Q: The target is a cupin domain-containing protein from Megasphaera: MLVIPIGITLLLGQFVHNTYLLAALAAALPAPPSPSKVSAMLKHTKGAVFPVGTYNAGNVHHFTGDSYVAPLSQGKVPVADVTFVNGAHTYWHVHHGTSQTLLAVSGKGYYQIAGQAPQVLLPGQSVTIPKGIRHWHGAAPGQMFQHIAVMEPVQGAWTEWFIPVDEQLFQSLS

The starting binder is a nanobody: DVQLVESGGGLVQPGGSLRLSCAASESDFWKYSWAWYRQGPGEQRELVAVIDVLGSASYADSVKGRFTISRDNAKNMVYLLMSNLRPEDTAVYYCNRVGGRPWGQGTQVTVSS

Modelled complex:
Amino acid sequence: MLVIPIGITLLLGQFVHNTYLLAALAAALPAPPSPSKVSAMLKHTKGAVFPVGTYNAGNVHHFTGDSYVAPLSQGKVPVADVTFVNGAHTYWHVHHGTSQTLLAVSGKGYYQIAGQAPQVLLPGQSVTIPKGIRHWHGAAPGQMFQHIAVMEPVQGAWTEWFIPVDEQLFQSLS
Amino acid sequence: DVQLVESGGGLVQPGGSLRLSCAASESDFWKYSWAWYRQGPGEQRELVAVIDVLGSASYADSVKGRFTISRDNAKNMVYLLMSNLRPEDTAVYYCNRVGGRPWGQGTQVTVSS
């Protein structure tokens, strides 16, 4: 069962599910690990005290690799934690009309603002990505990474997704 | 278990606007990402807009700049404000949590000159 991604019908979106499909990349991907398995993987990681939550199914076509999201707040300010497994990371994207603050909790991550070098995110570090700024973030290659995300609740704000992070650039990070 | 009631559809001229509403009987509404989908005649259901647990919205290319998704966690409501409607927006519109089942009955939007 394939979900057709918003805004990314250009490359692989046309290789949809055939009931299924022509050869190129139609083969089923391995199932992502269960949240309880991911929690067990994090059990020995310093600072991993927040829940893993559920698989980030709504963004499978906007992320490289597997990620998990646990909502943490019921108030007006949305707060969630995001767990990236084994080097998982977002595509390049922009938050229009709102900013996003990332608070690193466990593991090792990176973020990169377009036009700048990637910056490491280690537990205890934080960054606020201003509205309108093209960026990506996620786990360092081969690493686990968990961060809290806080977004300003702005009516009409939205996220625009672009292309994946260049694989060779990503793998050059440590 | 989950009941989904879509409303607000109707007949509208090109360039017009409509606001769709989705009432969800989900007790943990705030914990999910919510989405609007649409299905045109003879077509597969396609994703139109998503709003996640952080309130971050994203859109299909065909509707960017014209549609706005929003959520009200206190009322268990999801909305889709549609502006500058075109004939190709004609479809039955469905809401659901991302990955959710079953589907509601949907609400018909018809854009015709």
């Amino acid at each position: 069962m394939l979900v057709i991604p918003i805004g990314i019908t250009l490359l692989l979106g046309q290789f949809v599910h055939n009931t299924y499909l022509l050869a190129a990349l139609a083969a089923a991907l391995p199932a992502p690990p269960s949240p309880s398995k991911v929690s067990a993987m994090l059990k020995h990681t310093k600072g991993a005290v927040f829940p893993v939550g559920t698989y980030n199914a709504g963004n499978v076509h906007h992320f490289t690799g597997d990620s998990y999201v646990a909502p943490l707040s019921q108030g007006k300010v949305p707060v969630a934690d995001v767990t990236f497994v084994n080097g998982a990371h977002t595509y390049w994207h922009v938050h229009h009309g709102t900013s996003q603050t990332l608070l690193a909790v466990s593991g090792k991550g990176y973020y990169q603002i377009a036009g700048q070098a990637p910056q490491v995110l280690l537990p205890g570090q934080s960054v606020t990505i201003p509205k309108g700024i093209r960026h990506w973030h996620g786990a360092a290659p081969g690493q686990m990474f968990q961060h809290i995300a806080v977004m300003e609740p702005v009516q009409g704000a939205w996220t625009e997704w672009f292309i994946p992070v260049d694989e060779q650039l990503f793998q050059s990070l440590s | 278990d989950v009941q989904l009631v879509e409303s607000g559809g109707g007949l509208v001229q090109p360039g017009g606007s409509l606001r769709l509403s989705c009432a969800a009987s989900e007790s943990d509404f705030w914990k999910y990402s919510w989405a609007w989908y649409r299905q045109g005649p003879g077509e597969q259901r396609e994703l139109v807009a998503v709003i996640d647990v952080l309130g971050s919205a994203s859109y299909a290319d065909s509707v960017k700049g014209r549609f706005t998704i929003s959520r009200d966690n206190a009322k268990n409501m999801v909305y889709l404000l549609m502006s500058n409607l075109r004939p190709e927006d004609t479809a039955v519109y469905y809401c659901n949590r991302v990955g959710g089942r079953p589907w509601g009955q949907g609400t018909q939007v018809t854009v015709s000159s």

Where do they meet?

A: The binder's CDR2 lies across target strands bearing Ala80, Met151, Trp158 and Thr159, while CDR1 rests around the target's Pro71. Numbering is sequential along each chain, with no antibody scheme. Nothing here is measured in a lab: both the structures and the effect of each substitution are computed. The starting design serves as the current lead.

Q: Binder Leu54, in CDR2, sits against the target's Pro78, Val79, Ala80, Ala149 and Met151. What does leucine 54 to valine do?

A: It is a large predicted loss, and the model cannot place the binder reliably. Valine is probably too short to fill this hydrophobic patch.

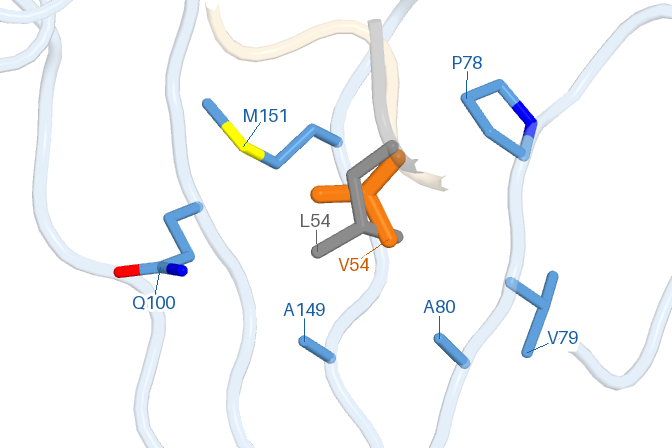
Leucine 54 to valine near target Pro78, Ala80 and Met151, with the old side chain gray, the new one orange and target residues blue. Here and below, any dashes link polar atoms that lie close in one sampled model; the text counts only contacts that most of the models share.

Q: Val53, also in CDR2, touches the target's Pro71. What about valine 53 to alanine?

A: That design is less likely to bind, by the model, and its placement is uncertain. Removing two methyl groups presumably weakens the nonpolar contact with the proline ring.

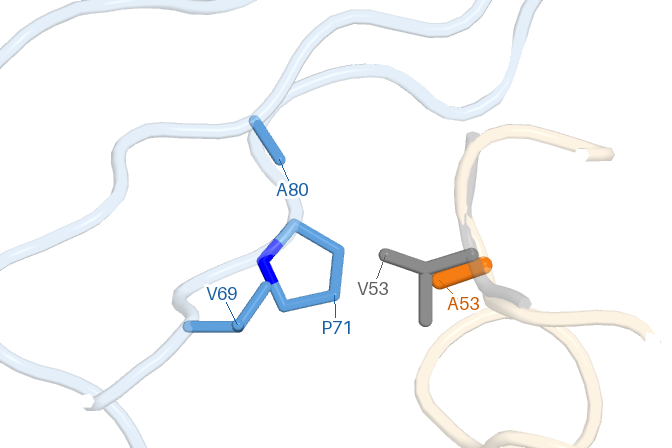
Valine 53 to alanine, with target Val69, Pro71 and Ala80.

Q: CDR2's Tyr59 leans on the target's Trp158. How does tyrosine 59 to tryptophan fare?

A: It is predicted to be harmful. No dependable pose emerges, so contacts cannot explain it, though the larger ring system may fit poorly against Trp158.

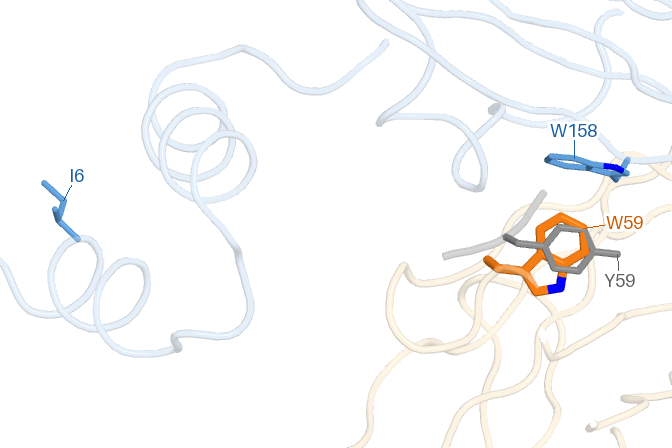
Tyrosine 59 to tryptophan, with target Ile6 and Trp158.

Q: And valine 53 to tryptophan, at the contact with target Pro71?

A: The predicted loss is large, with no convincing arrangement of the two proteins. A space that suits valine probably cannot hold an indole.

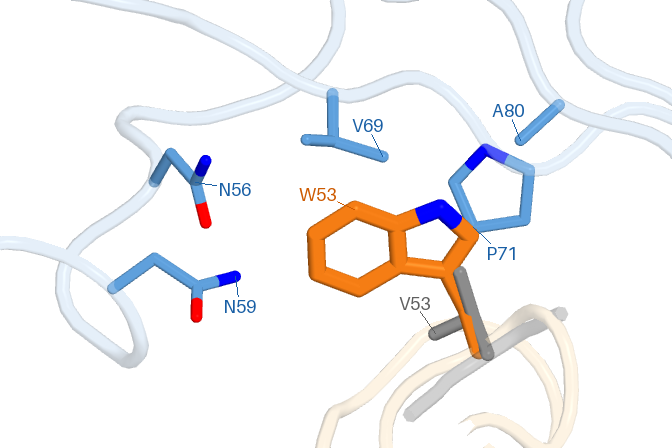
Valine 53 to tryptophan, with target Val69, Pro71 and Ala80.

Q: Ala57, in CDR2, touches the target's Trp158 and forms a backbone-to-backbone hydrogen bond with its Thr159. What follows from alanine 57 to glycine?

A: A predicted gain, so this becomes the current lead. Gly57 gives up the Trp158 contact but bonds to the backbones of both Ala157 and Thr159. Binder Ser56 adds a bond to the Thr159 backbone, while Leu54 loses target Ala149. Without the methyl group, the two main chains can probably pair more closely.

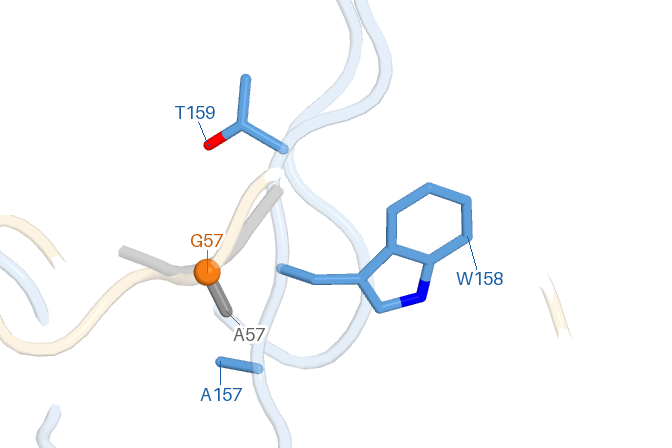
Alanine 57 to glycine, with target Ala157, Trp158 and Thr159.

Q: Leu54 still covers the target's Pro78, Val79, Ala80 and Met151. What happens with leucine 54 to glycine?

A: By the model, the design is far less likely to bind, and it has no trustworthy pose. As with valine, the likely cause is an underfilled hydrophobic patch.

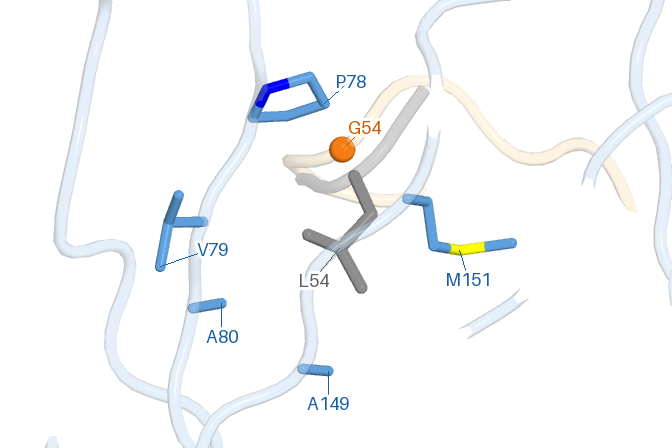
Leucine 54 to glycine, overlaid on the earlier pose, with target Pro78, Val79, Ala80 and Met151.

Q: CDR2's Ser58 only grazes the target's Thr159 and Trp161. What about serine 58 to glutamate?

A: This is predicted to be helpful and joins Gly57 in the current lead. Glu58 hydrogen-bonds to target His62 and lies against both it and Trp161. Elsewhere, binder Trp30 picks up target Leu72, and binder Val98 loses target Gly58. The longer side chain seems to reach a polar partner that serine cannot.

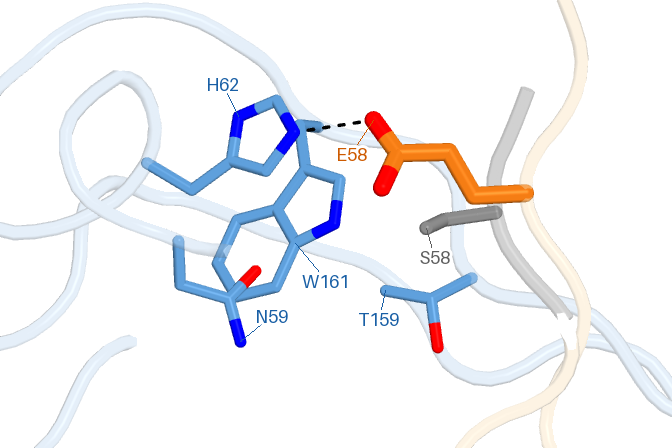
Serine 58 to glutamate, with target His62, Thr159 and Trp161.

Q: How does valine 53 to threonine affect the design, given valine's contact with target Pro71?

A: It is predicted to be very harmful. Thr53 still touches Pro71, but the pose shifts and binder Lys31 loses its own contact with that proline. Threonine has nearly valine's shape, which suggests that the hydroxyl is unwelcome here.

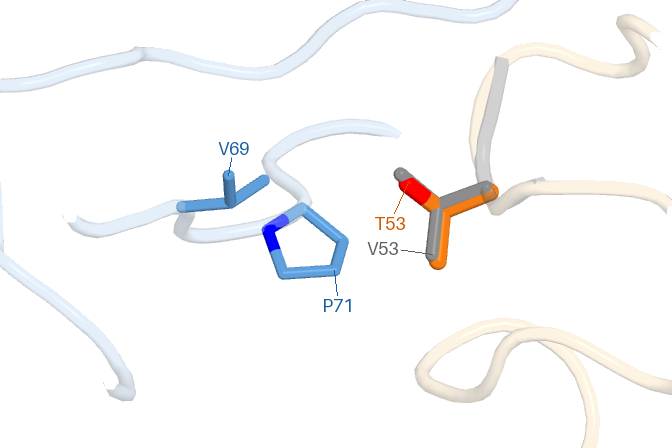
Valine 53 to threonine, with the old binder overlaid on the new pose beside target Val69 and Pro71.

Q: And valine 53 to serine, facing the same proline?

A: The model predicts a large loss and settles on no reliable pose. Serine is both small and polar, and this position appears to need a nonpolar group of valine's size.

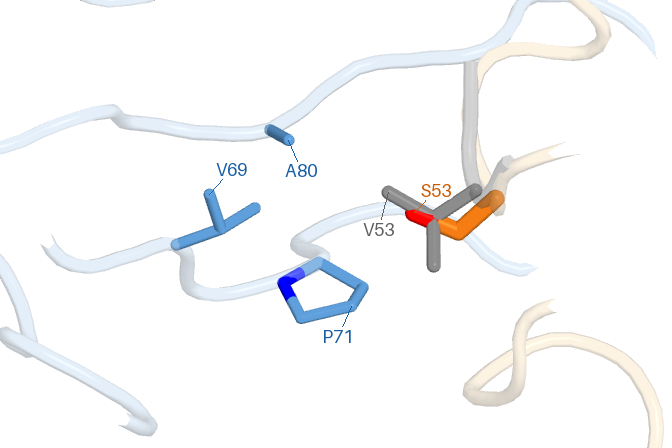
Valine 53 to serine, with target Val69, Pro71 and Ala80.

Q: Gly55, in CDR2, just brushes the target's Val154 and Ala157. What does glycine 55 to tryptophan do?

A: The design is more likely to bind, by the model, and becomes the current lead. Trp55 settles against the target's Lys76, Pro78 and Pro153. Proline rings and lysine's hydrocarbon stem are good partners for an indole, which probably covers surface that glycine leaves bare.

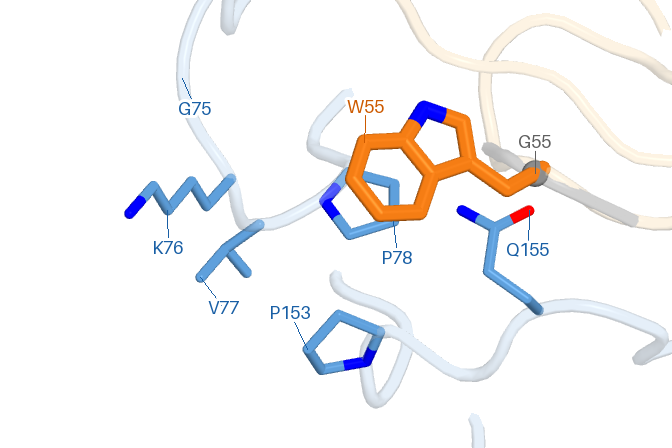
Glycine 55 to tryptophan, with target Lys76, Pro78 and Pro153.

Q: CDR2's Ser56 hydrogen-bonds to target Thr159, including its backbone. What about serine 56 to lysine?

A: That is a predicted loss. Lys56 reaches target His95 and Met151 but drops the hydrogen bonds, and the binder's framework Lys64 comes off target Trp158. A positive charge may be costly in this partly nonpolar spot, with too little new packing to compensate.

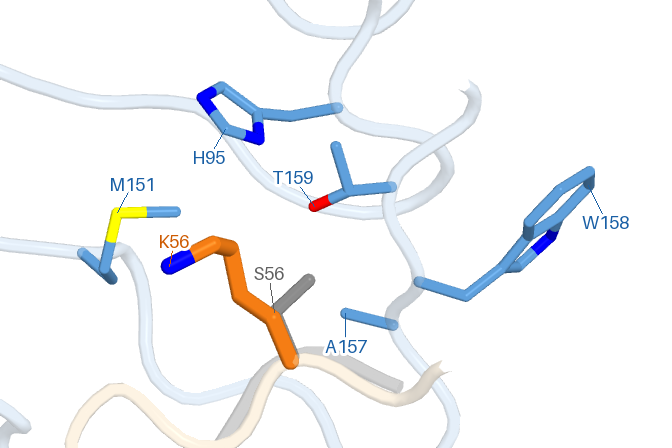
Serine 56 to lysine, with target His95, Met151 and Thr159.

Q: Gly57 pairs with the backbone of target Ala157 and Thr159. How does glycine 57 to tyrosine fare?

A: Predicted binding becomes far less likely, and the binder's position is left in doubt. A bulky ring probably obstructs the close approach of the main chains.

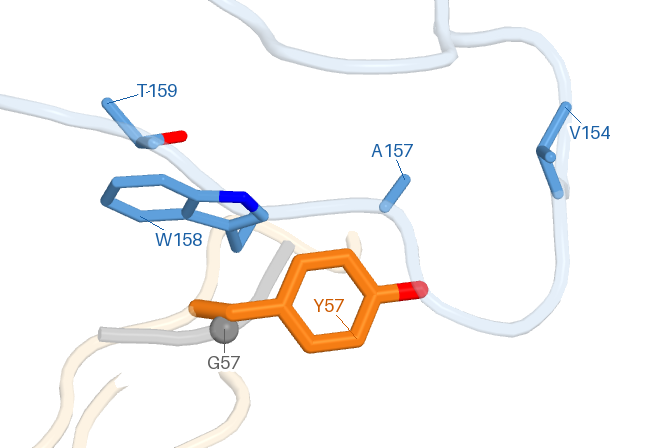
Glycine 57 to tyrosine, with target Ala157, Trp158 and Thr159.

Q: What about tyrosine 59 to serine, where the ring rests on target Trp158?

A: It is predicted to be harmful. Ser59 makes no lasting contact with the target, and binder Lys64 also loses Trp158. Since tryptophan fares poorly too, the position seems to suit a ring of tyrosine's size.

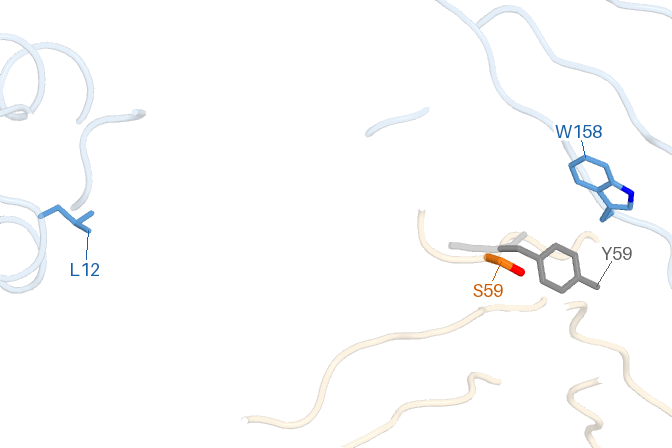
Tyrosine 59 to serine, with target Leu12 and Trp158.

Q: In CDR1, Trp30 spans the target's Pro71, Leu72, Ser73 and Gln74. What comes of tryptophan 30 to phenylalanine?

A: The model calls it a loss. Phe30 keeps the other contacts but misses Leu72, so the smaller ring probably covers this stretch less well.

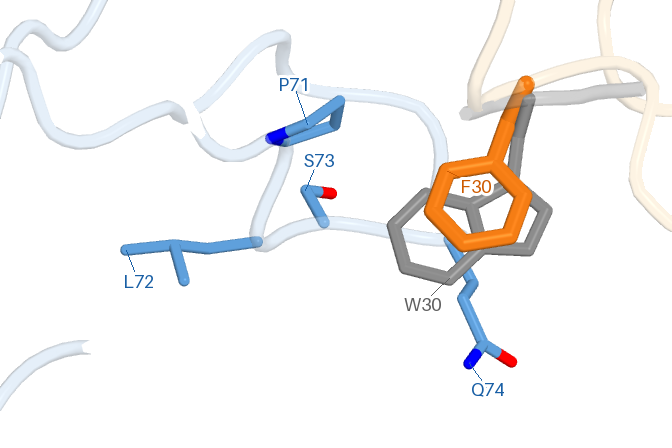
Tryptophan 30 to phenylalanine, with target Pro71, Leu72, Ser73 and Gln74.

Q: Glu58 hydrogen-bonds to target His62 and touches Trp161. What about glutamate 58 to phenylalanine?

A: This design is less likely to bind, by the model. Phe58 lies against both residues but cannot make the hydrogen bond, suggesting that the polar interaction matters beyond the packing.

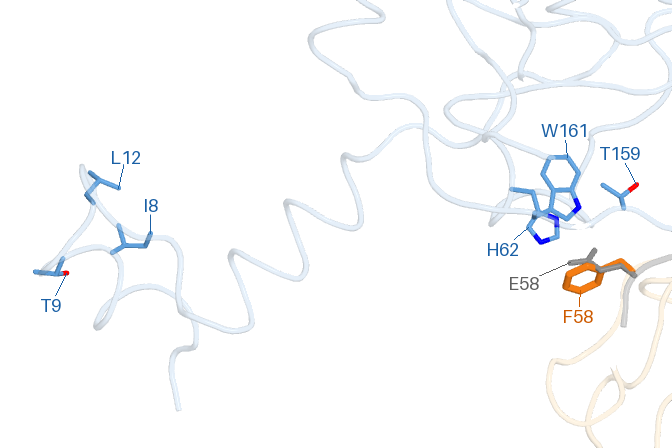
Glutamate 58 to phenylalanine, with target His62, Thr159 and Trp161.

Q: Ser56 still has its hydrogen bonds to target Thr159. What does serine 56 to methionine do?

A: It brings a predicted gain and is carried into the current lead. The bonds go, but Met56 nestles among the target's His95, Thr98, Met151, Ala157, Trp158 and Thr159. Lysine is also long, so methionine's advantage probably lies in filling this pocket without bringing a charge.

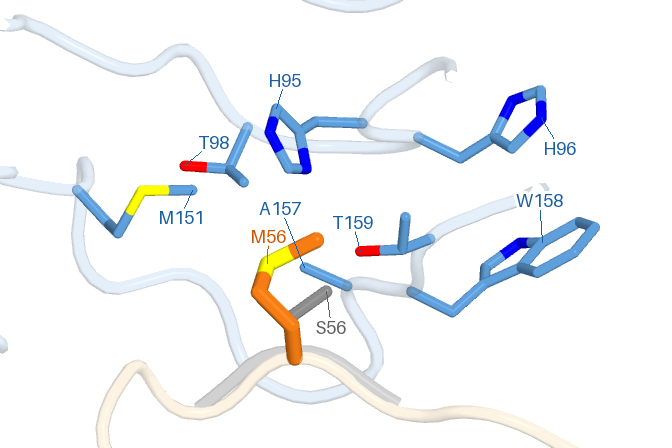
Serine 56 to methionine, with target His95, Thr98, Met151 and Trp158.

Q: CDR1's Lys31 touches target Pro71. What about lysine 31 to glycine?

A: It is predicted to be harmless but no real help, so the current lead keeps lysine. The Gly31 backbone hydrogen-bonds to target Thr54. Binder Val53 gains target Val69, and binder Val98, in CDR3, gains target Ala57 and Gly58. These contacts may offset the lost one, or the lysine may simply contribute little.

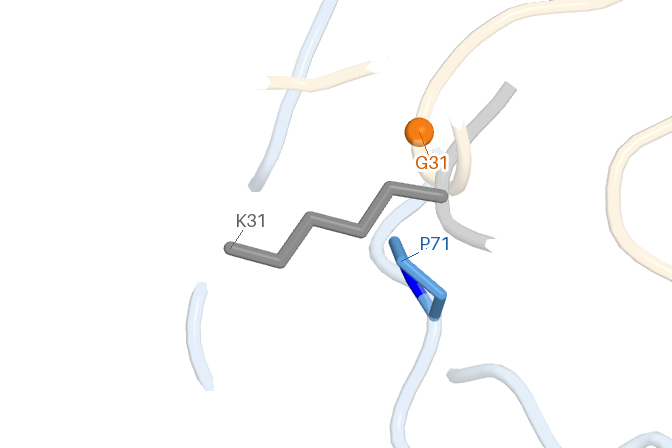
Lysine 31 to glycine, with target Pro71.

Q: With Met56 now beside it, Gly57 still bonds to the backbone of target Ala157 and Thr159. How does glycine 57 to tyrosine fare in this setting?

A: The result is a large predicted loss. Tyr57 keeps the Thr159 backbone bond, bonds to the backbone of target Val154 and touches Ala157 and Trp158, but the backbone bond with Ala157 disappears. Binder Trp55 loses target Lys76, and Met56 loses target Thr98 and Ala157. The ring apparently makes its contacts at its neighbors' expense.

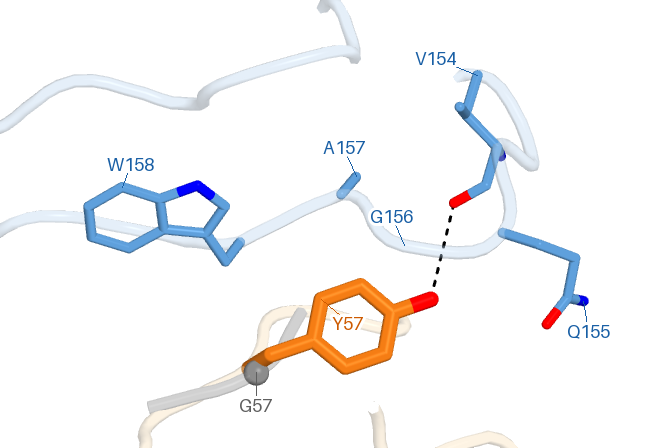
Glycine 57 to tyrosine, with target Val154, Ala157 and Trp158.

Q: Which design is best overall?

A: The current lead, which carries glycine 55 to tryptophan, serine 56 to methionine, alanine 57 to glycine and serine 58 to glutamate, all in CDR2. By the model, it is far more likely to bind than the starting design, and its interface is predicted with confidence.

Its sequence is: DVQLVESGGGLVQPGGSLRLSCAASESDFWKYSWAWYRQGPGEQRELVAVIDVLWMGEYADSVKGRFTISRDNAKNMVYLLMSNLRPEDTAVYYCNRVGGRPWGQGTQVTVSS

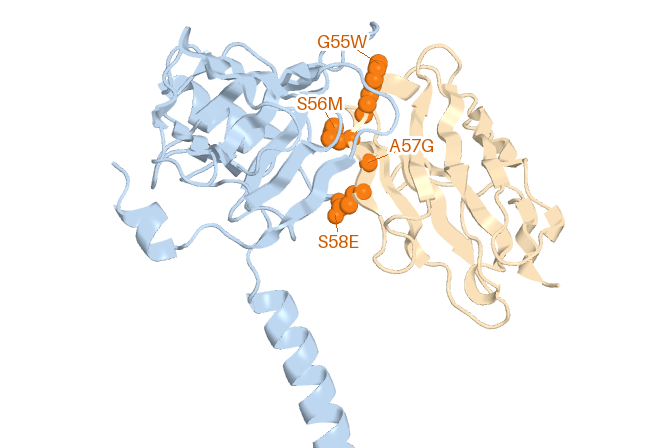
The final complex, with the target pale blue, the binder pale orange and the side chains that differ from the start as orange spheres.

Q: What does this target want from a binder?

A: The predictions favor a closely fitted CDR2. They point to valine at 53 against the target's Pro71, and leucine at 54 on its Pro78, Val79, Ala80 and Met151. Position 55 suits a broad aromatic ring over target Lys76, Pro78 and Pro153, and 56 a long, uncharged side chain between target His95 and Met151. Glycine at 57 allows backbone pairing with target Ala157 and Thr159, glutamate at 58 supplies a hydrogen bond to target His62, and tyrosine at 59 rests on target Trp158. In CDR1, tryptophan is favored at 30 along target Pro71 to Gln74, while 31 tolerates losing its side chain.

The predictions disfavor smaller, polar or much larger residues at 53, shorter ones at 54, lysine at 56, bulk at 57, and a ring in place of the hydrogen-bonding group at 58. They also argue against shrinking the ring at 30 or trading the tyrosine at 59 for serine or tryptophan.